# Mutating a minibinder against a Pandoraea DUF5678 domain-containing protein

Target sequence: MSDSNRTSGKDEGSGGQGDDRLDLPKSLTREGHVVWFHEYKKYLGYAWDESAGEIRRAHVSDPEHAIYFETFAEAMVATDRLMGPHVIIRAAKRGDKPRLLR

Starting binder: SNLTPEERAKAVAKRAEKIVEKAEKRLAKVAKKLKDKIKKDPAKKKELIPFTIILFADVHAAVLTDKDNADLAYKIVEKFEKKANKILKEAKQ

Backbone model:
Amino acid sequence: MSDSNRTSGKDEGSGGQGDDRLDLPKSLTREGHVVWFHEYKKYLGYAWDESAGEIRRAHVSDPEHAIYFETFAEAMVATDRLMGPHVIIRAAKRGDKPRLLR
Amino acid sequence: SNLTPEERAKAVAKRAEKIVEKAEKRLAKVAKKLKDKIKKDPAKKKELIPFTIILFADVHAAVLTDKDNADLAYKIVEKFEKKANKILKEAKQ
Repeated sequence: MSDSNRTSGKDEGSGGQGDDRLDLPKSLTREGHVVWFHEYKKYLGYAWDESAGEIRRAHVSDPEHAIYFETFAEAMVATDRLMGPHVIIRAAKRGDKPRLLR
Repeated sequence: SNLTPEERAKAVAKRAEKIVEKAEKRLAKVAKKLKDKIKKDPAKKKELIPFTIILFADVHAAVLTDKDNADLAYKIVEKFEKKANKILKEAKQ
């Protein structure tokens, strides 16, 4: 998002990795790989559909409700049919700042 | 085998999605029982729904890990169902 016109002008020297453009979350709640939809600030996960009485795959805001894949390859399989911008990010431990792997 | 490596990768992904869909379908009965329980006792909604969501996510990841082993995927879903039924029992008086 292009709110950068409001910066104080001295923050441009940090950031370093392009992760800032993806608005990565500050932390994840478990070790593993998650699918991050950076345009919506949401994860691939599950949600309750109250009217249908169903739990369905959805874009979710709460990292507790995200799917945590053991490997990058498994996350890649889960994204095979996804449309729209997404990345796979990983946290090594609960509470870690997640990182792009590729 | 006369598939290219790319065609094999797509077939693996398609099979993996079918396994996930079957697991979701089997767990749908748990979601229905949960809806019925919450209708009887709305105070349990905050506890039971998030717990069930997490179990769906855990089954999804686990069955993809073992997508070539249908028996293990079945055992994961069975374990999930037992845990859900225990939670539903605890909601009884």

The site on the target combined strand residues Y46, W48, I55 and R57, loop residues I67 and F69, and a helical stretch from E74 to R81. The 93-residue starting binder met it mainly through helix 2, with further contacts from helix 1 and a loop. All structures and binding changes described here were predicted by a computational model, not measured.

## Design 1: F56Y

Binder F56, in helix 2, rested against target Y46 and I55. The F56Y form was predicted to grip the target much less tightly than the starting binder. Tyrosine kept both partners, but the pose shifted and binder H60 lost target I67 and F69. The added hydroxyl may have been hard to accommodate in this largely nonpolar spot.

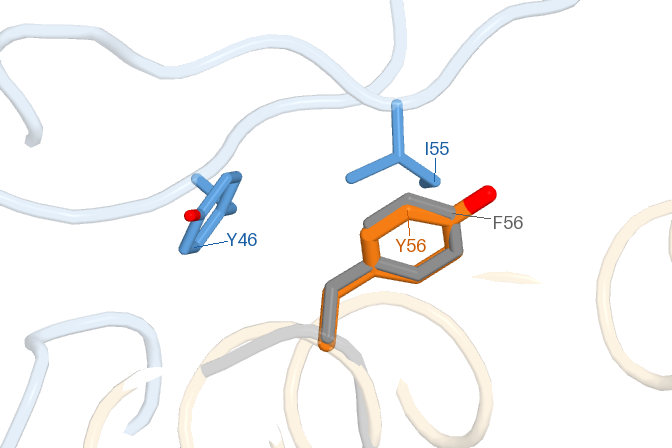
F56Y beside target Y46 and I55, with the old side chain gray, the new one orange and target residues blue. Dashes in these pictures mark polar contacts in a single prediction; the discussion ignores those that don't recur across predictions.

## Design 2: F56T

Threonine next replaced the same ring beside target Y46 and I55. For predicted binding, F56T was strongly detrimental. No reliable binding pose emerged, suggesting that a short, polar side chain could not cover this hydrophobic patch.

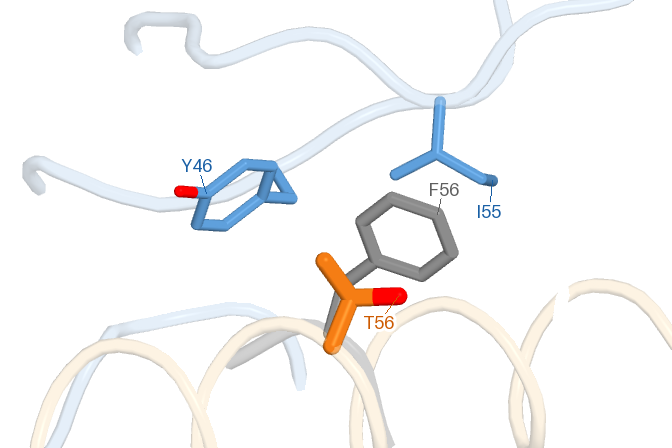
F56T with target Y46 and I55.

## Design 3: L64I

Binder L64, in the loop after helix 2, touched target F69. The computed verdict on its isomer, isoleucine, was improved binding, and L64I became the running best. I64 retained target F69 and added E74 and V77, while a shift in pose brought binder Y74 against target R57 and R81. Branching closer to the backbone may have seated the loop better against the target helix.

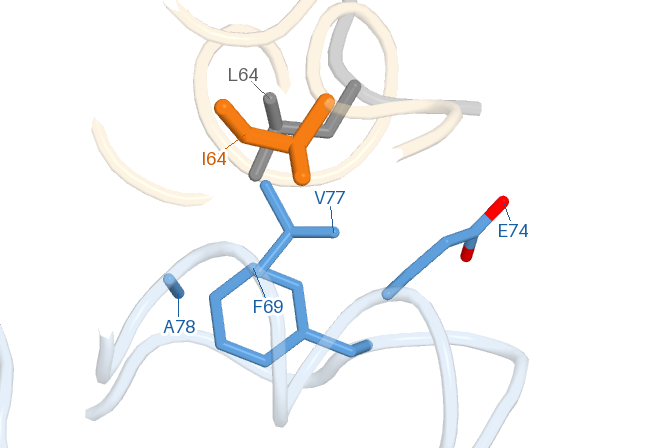
L64I with target F69, E74, V77 and A78.

## Design 4: K67D

In the running best, binder loop residue K67 formed a salt bridge with target D80. The K67D form was expected to hold the target far less tightly. Aspartate found no stable partner and the pose shifted: binder helix 1 gained contacts, but D71 and Y74 in helix 3 lost theirs. Replacing attraction to target D80 with repulsion was the likely cause.

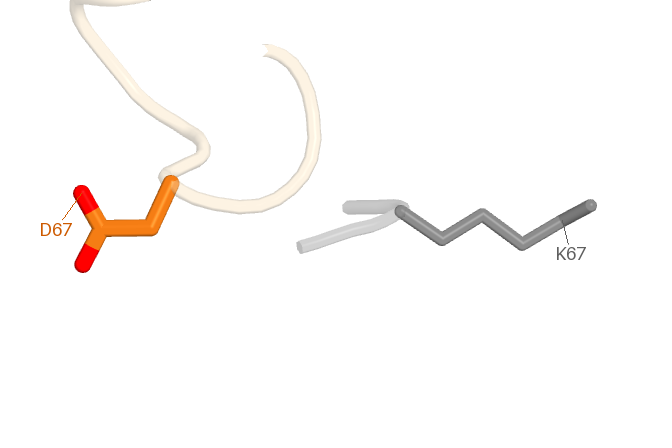
K67D, with the old binder superimposed on the new pose.

## Design 5: F56M

Flexible methionine replaced binder F56, which still lay against target Y46 and I55. As far as modelled binding went, the mutation was highly detrimental. M56 touched only Y46, and the shifted pose gained helix 1 contacts while losing others, including the bridge from binder D71 to target R81. Hydrophobicity alone was apparently insufficient without a shape that also engaged target I55.

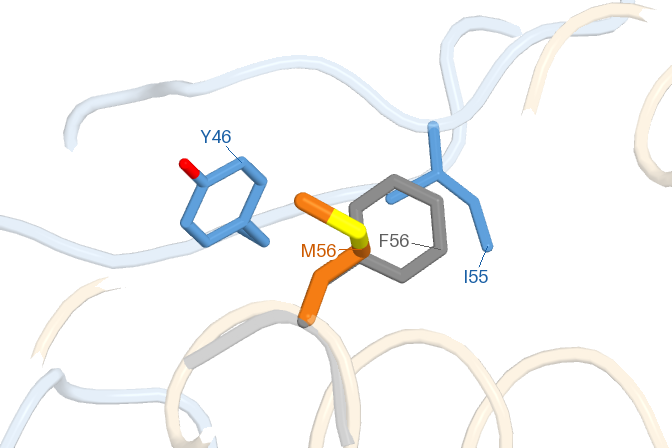
F56M with target Y46 and I55.

## Design 6: D66W

Binder loop residue D66, which only grazed target V77, became tryptophan. The predicted verdict was much weaker binding than the running best. W66 made no lasting contact, and although binder K67 reached target V77, binder Y74 lost target R57. These small changes did not readily explain so large an effect; perhaps aspartate had supported the loop's shape.

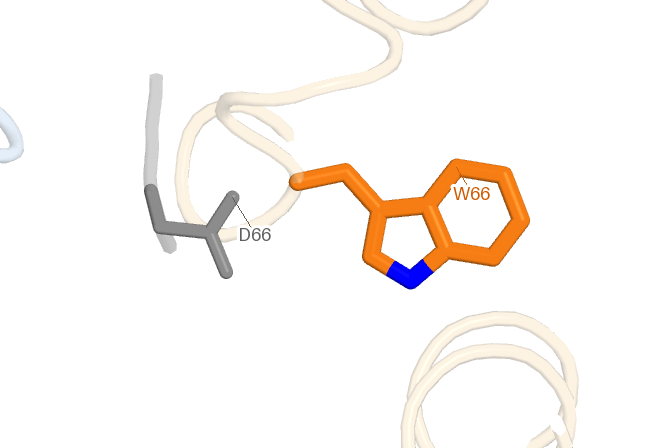
D66W, with the old binder superimposed on the new pose.

## Design 7: H60F

Binder H60, in helix 2, hydrogen-bonded to target Y46 and nestled among Y46, R57, I67 and F69. The H60F form was predicted to grip more tightly, and the mutation joined L64I in the running best. Phenylalanine gave up the hydrogen bond but kept those neighbours and reached target A78. Nearby, binder T65 replaced I64 against target E74, while binder I64 and Y74 lost target F69 and R57, respectively. A nonpolar ring probably suited this mostly hydrophobic pocket better than histidine did.

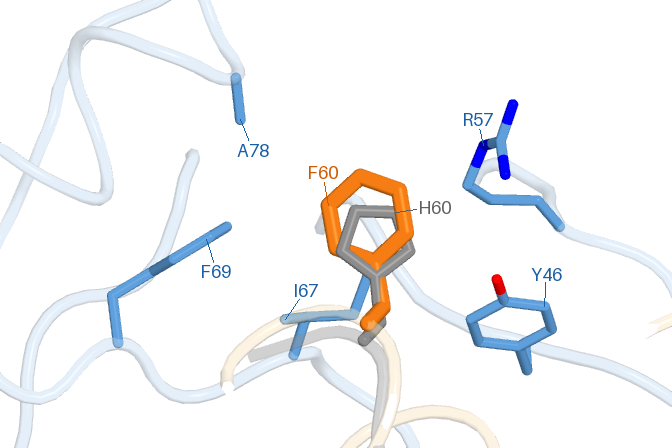
H60F with target Y46, R57, I67, F69 and A78.

## Design 8: E81V

Binder E81, in helix 3, lay against target Y46, hydrogen-bonded to it and formed a salt bridge with target R57. For predicted binding, E81V was neutral, and it was not kept. Valine merely brushed target Y46 and I55, suggesting that the polar bonds had contributed little net benefit.

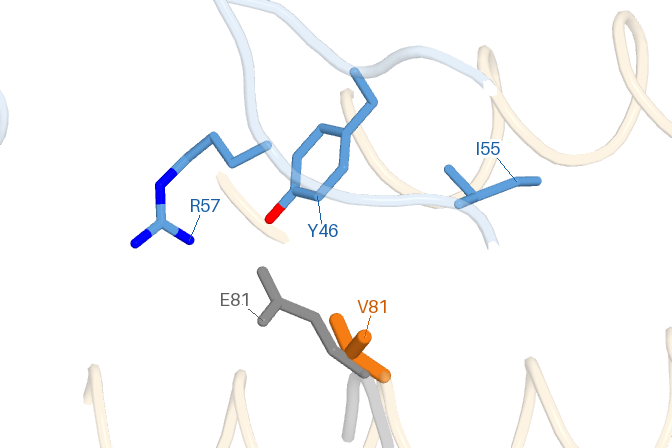
E81V with target Y46, I55 and R57.

## Design 9: F56L

Leucine replaced the binder's F56 ring against target Y46 and I55. The computed verdict was steady binding, so F56 stayed. Leucine maintained both contacts, implying that a branched hydrocarbon could stand in for an aromatic ring, at least with F60 present.

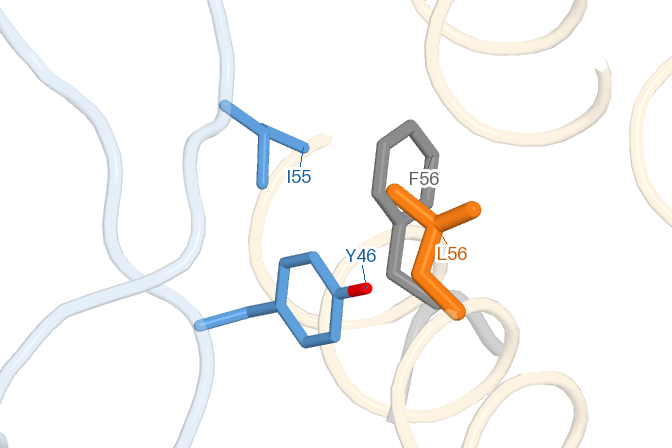
F56L with target Y46 and I55.

## Design 10: A70L

Binder A70, in helix 3, scarcely reached target V77 and R81. The A70L form was modelled to grip about as tightly as the running best and was set aside. Leucine met target D80, but binder F60 lost target A78 and binder I64 lost target V77, so gain and losses may have cancelled.

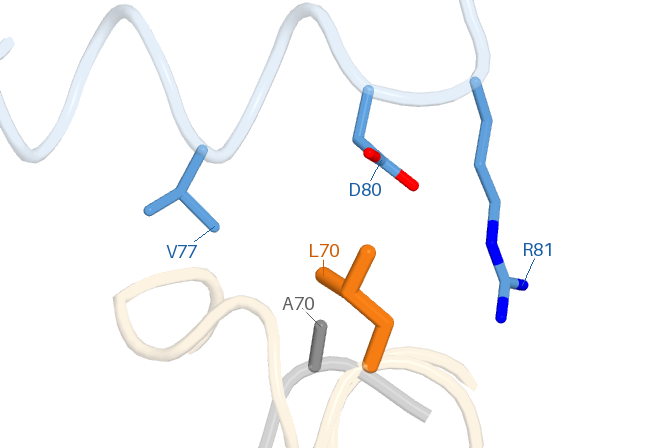
A70L with target V77, D80 and R81.

## Design 11: Y74F

Binder Y74, in helix 3, leaned on target R81. Removing its hydroxyl was neutral for predicted binding, and tyrosine was retained. Phenylalanine made the same contact, which presumably depended on the ring alone.

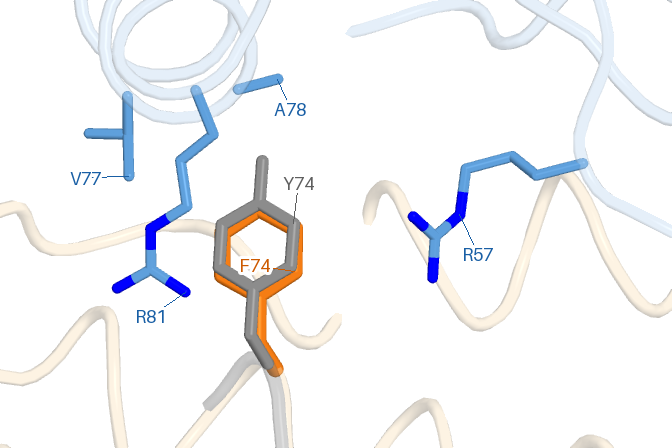
Y74F with target R57, V77, A78 and R81.

## Design 12: K92L

Binder K92, near the end of helix 3, had no persistent target contact. The modelled verdict on K92L was improved binding, and it was carried forward with L64I and H60F. Leucine settled against target W48, although binder K89 no longer pressed against target E54. Covering more of the tryptophan ring with a nonpolar side chain probably supplied the gain.

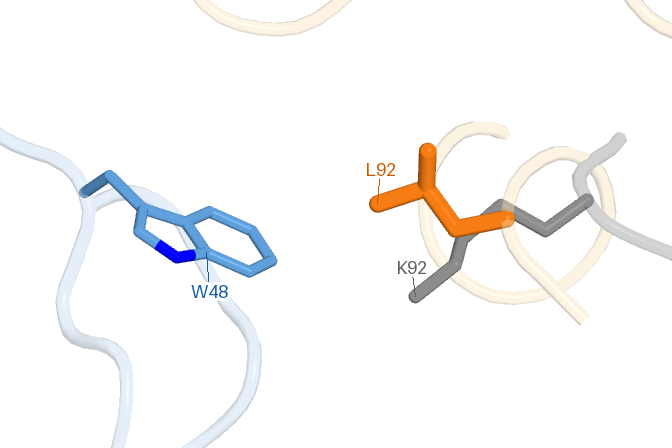
K92L with target W48.

## Design 13: E81Y

Tyrosine replaced binder E81, the polar partner of target Y46 and R57. This form was predicted to hold about as tightly as the new running best and was not adopted. Y81 still touched and hydrogen-bonded to target Y46 but lacked the salt bridge, which again appeared dispensable.

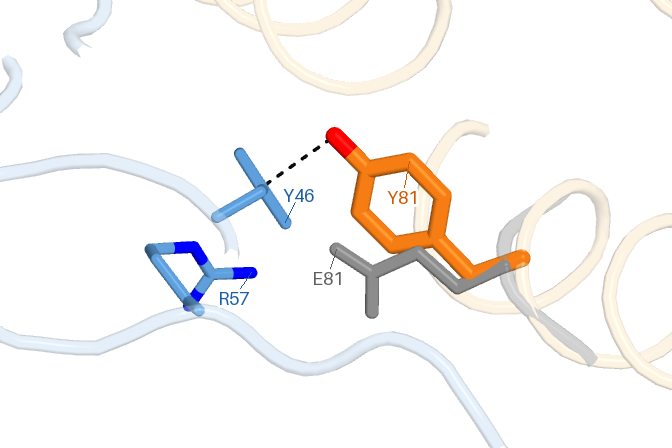
E81Y with target Y46 and R57.

## Design 14: F56W

Binder F56, against target Y46 and I55, was enlarged to tryptophan. For computed binding, the mutation was neutral, leaving the running best unchanged. W56 kept both partners, while binder I53 lost target I55. This background evidently had room for a larger, mostly nonpolar ring.

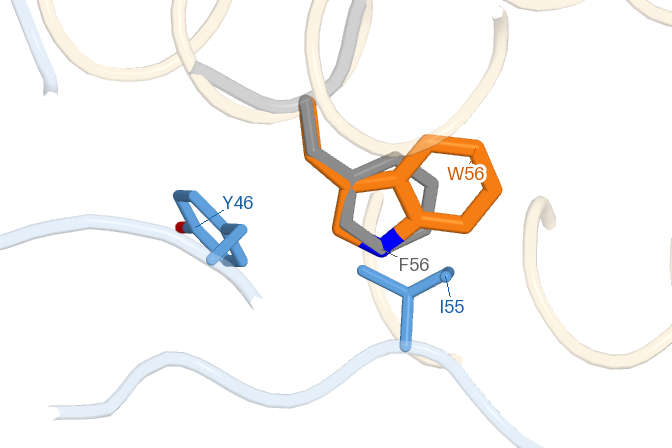
F56W with target Y46 and I55.

## Design 15: I53E

Binder I53, in helix 2, contacted target Y46, A47, I55 and H65. The predicted verdict on glutamate was steady binding, so isoleucine remained. E53 kept all but H65, which binder I54 picked up, and hydrogen-bonded to the backbone of target W48. That bond may have offset the cost of introducing a charge.

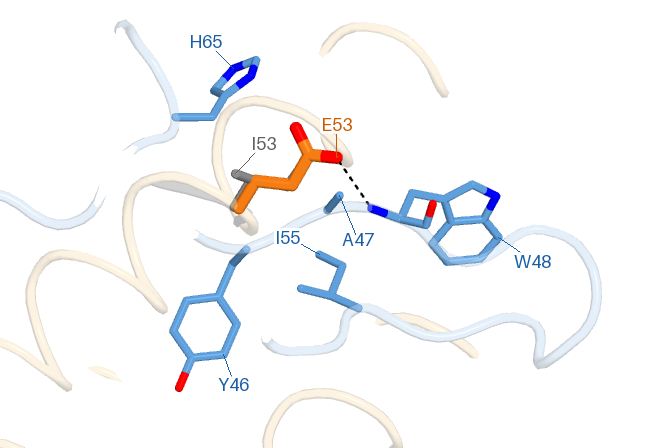
I53E with target Y46, A47, W48, I55 and H65.

## Design 16: D58W

Binder D58, in helix 2, formed a salt bridge with target R30. The D58W form was expected to grip about as tightly and was not kept. Tryptophan found no regular partner, so the lost bridge had probably added little.

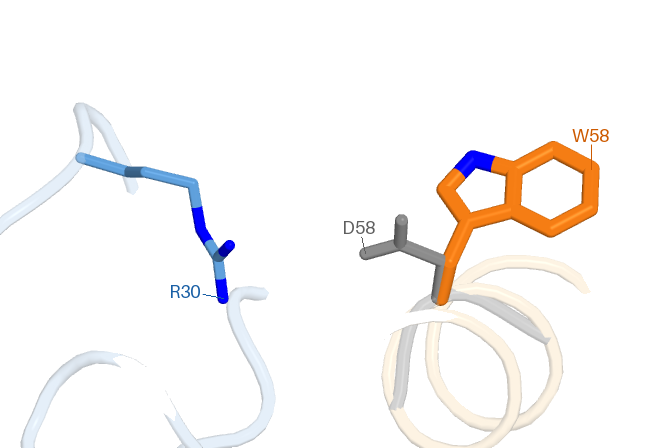
D58W with target R30.

## Design 17: A57R

Binder A57, in helix 2, touched target I67. As far as predicted binding went, arginine was neutral, and alanine stayed. The arginine lay along target R30, A66 and I67, forming a salt bridge and a backbone hydrogen bond with target E64. Repulsion from target R30 and the separation of binder A61 from target F69 may have balanced these gains.

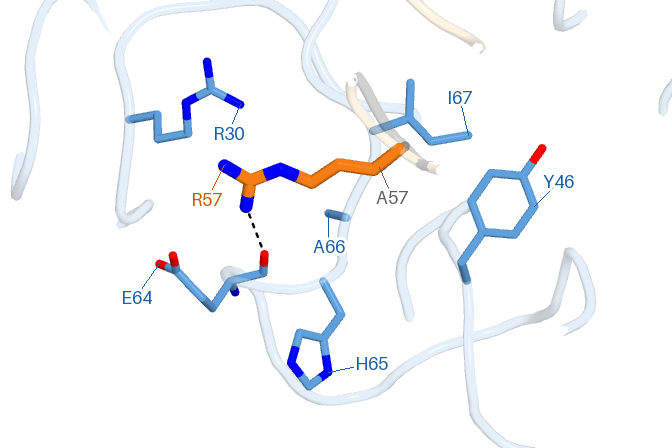
A57R with target R30, Y46, E64, H65, A66 and I67.

## The final design: L64I, H60F and K92L

The best design carried these three mutations and was predicted to bind far better than the starting binder, with a confidently modelled interface.

Final sequence: SNLTPEERAKAVAKRAEKIVEKAEKRLAKVAKKLKDKIKKDPAKKKELIPFTIILFADVFAAVITDKDNADLAYKIVEKFEKKANKILKEALQ

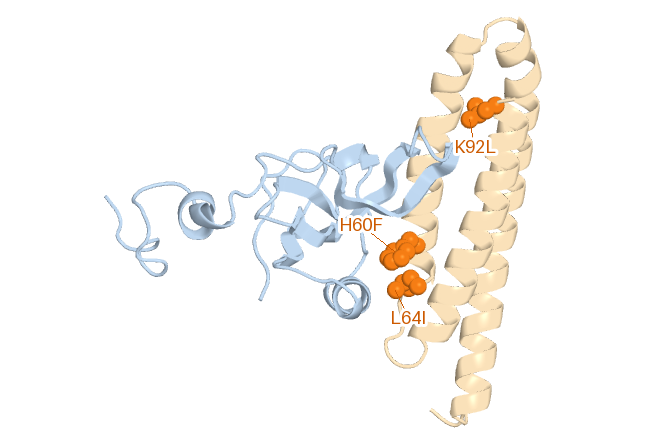
The final complex, with the target pale blue, the binder pale orange and the mutated side chains as orange spheres.

## What this target wants from a binder

The predictions favored well-fitted nonpolar side chains on the binder: phenylalanine at 60 among target Y46, I67 and F69, isoleucine at 64 beside target V77, and leucine at 92 on target W48. Binder position 56 did best with a substantial hydrophobic group spanning target Y46 and I55. Leucine and tryptophan matched phenylalanine there, whereas tyrosine, threonine and methionine fared much worse, though in earlier backgrounds that lacked F60.

Among charged contacts, the predictions favored keeping binder K67 opposite target D80, while the salt bridges from binder D58 and E81 were replaceable. They argued against a negative charge at binder position 67 or tryptophan in place of D66, and offered no reward for larger side chains at binder positions 57 and 70 that gained contacts at the expense of existing ones.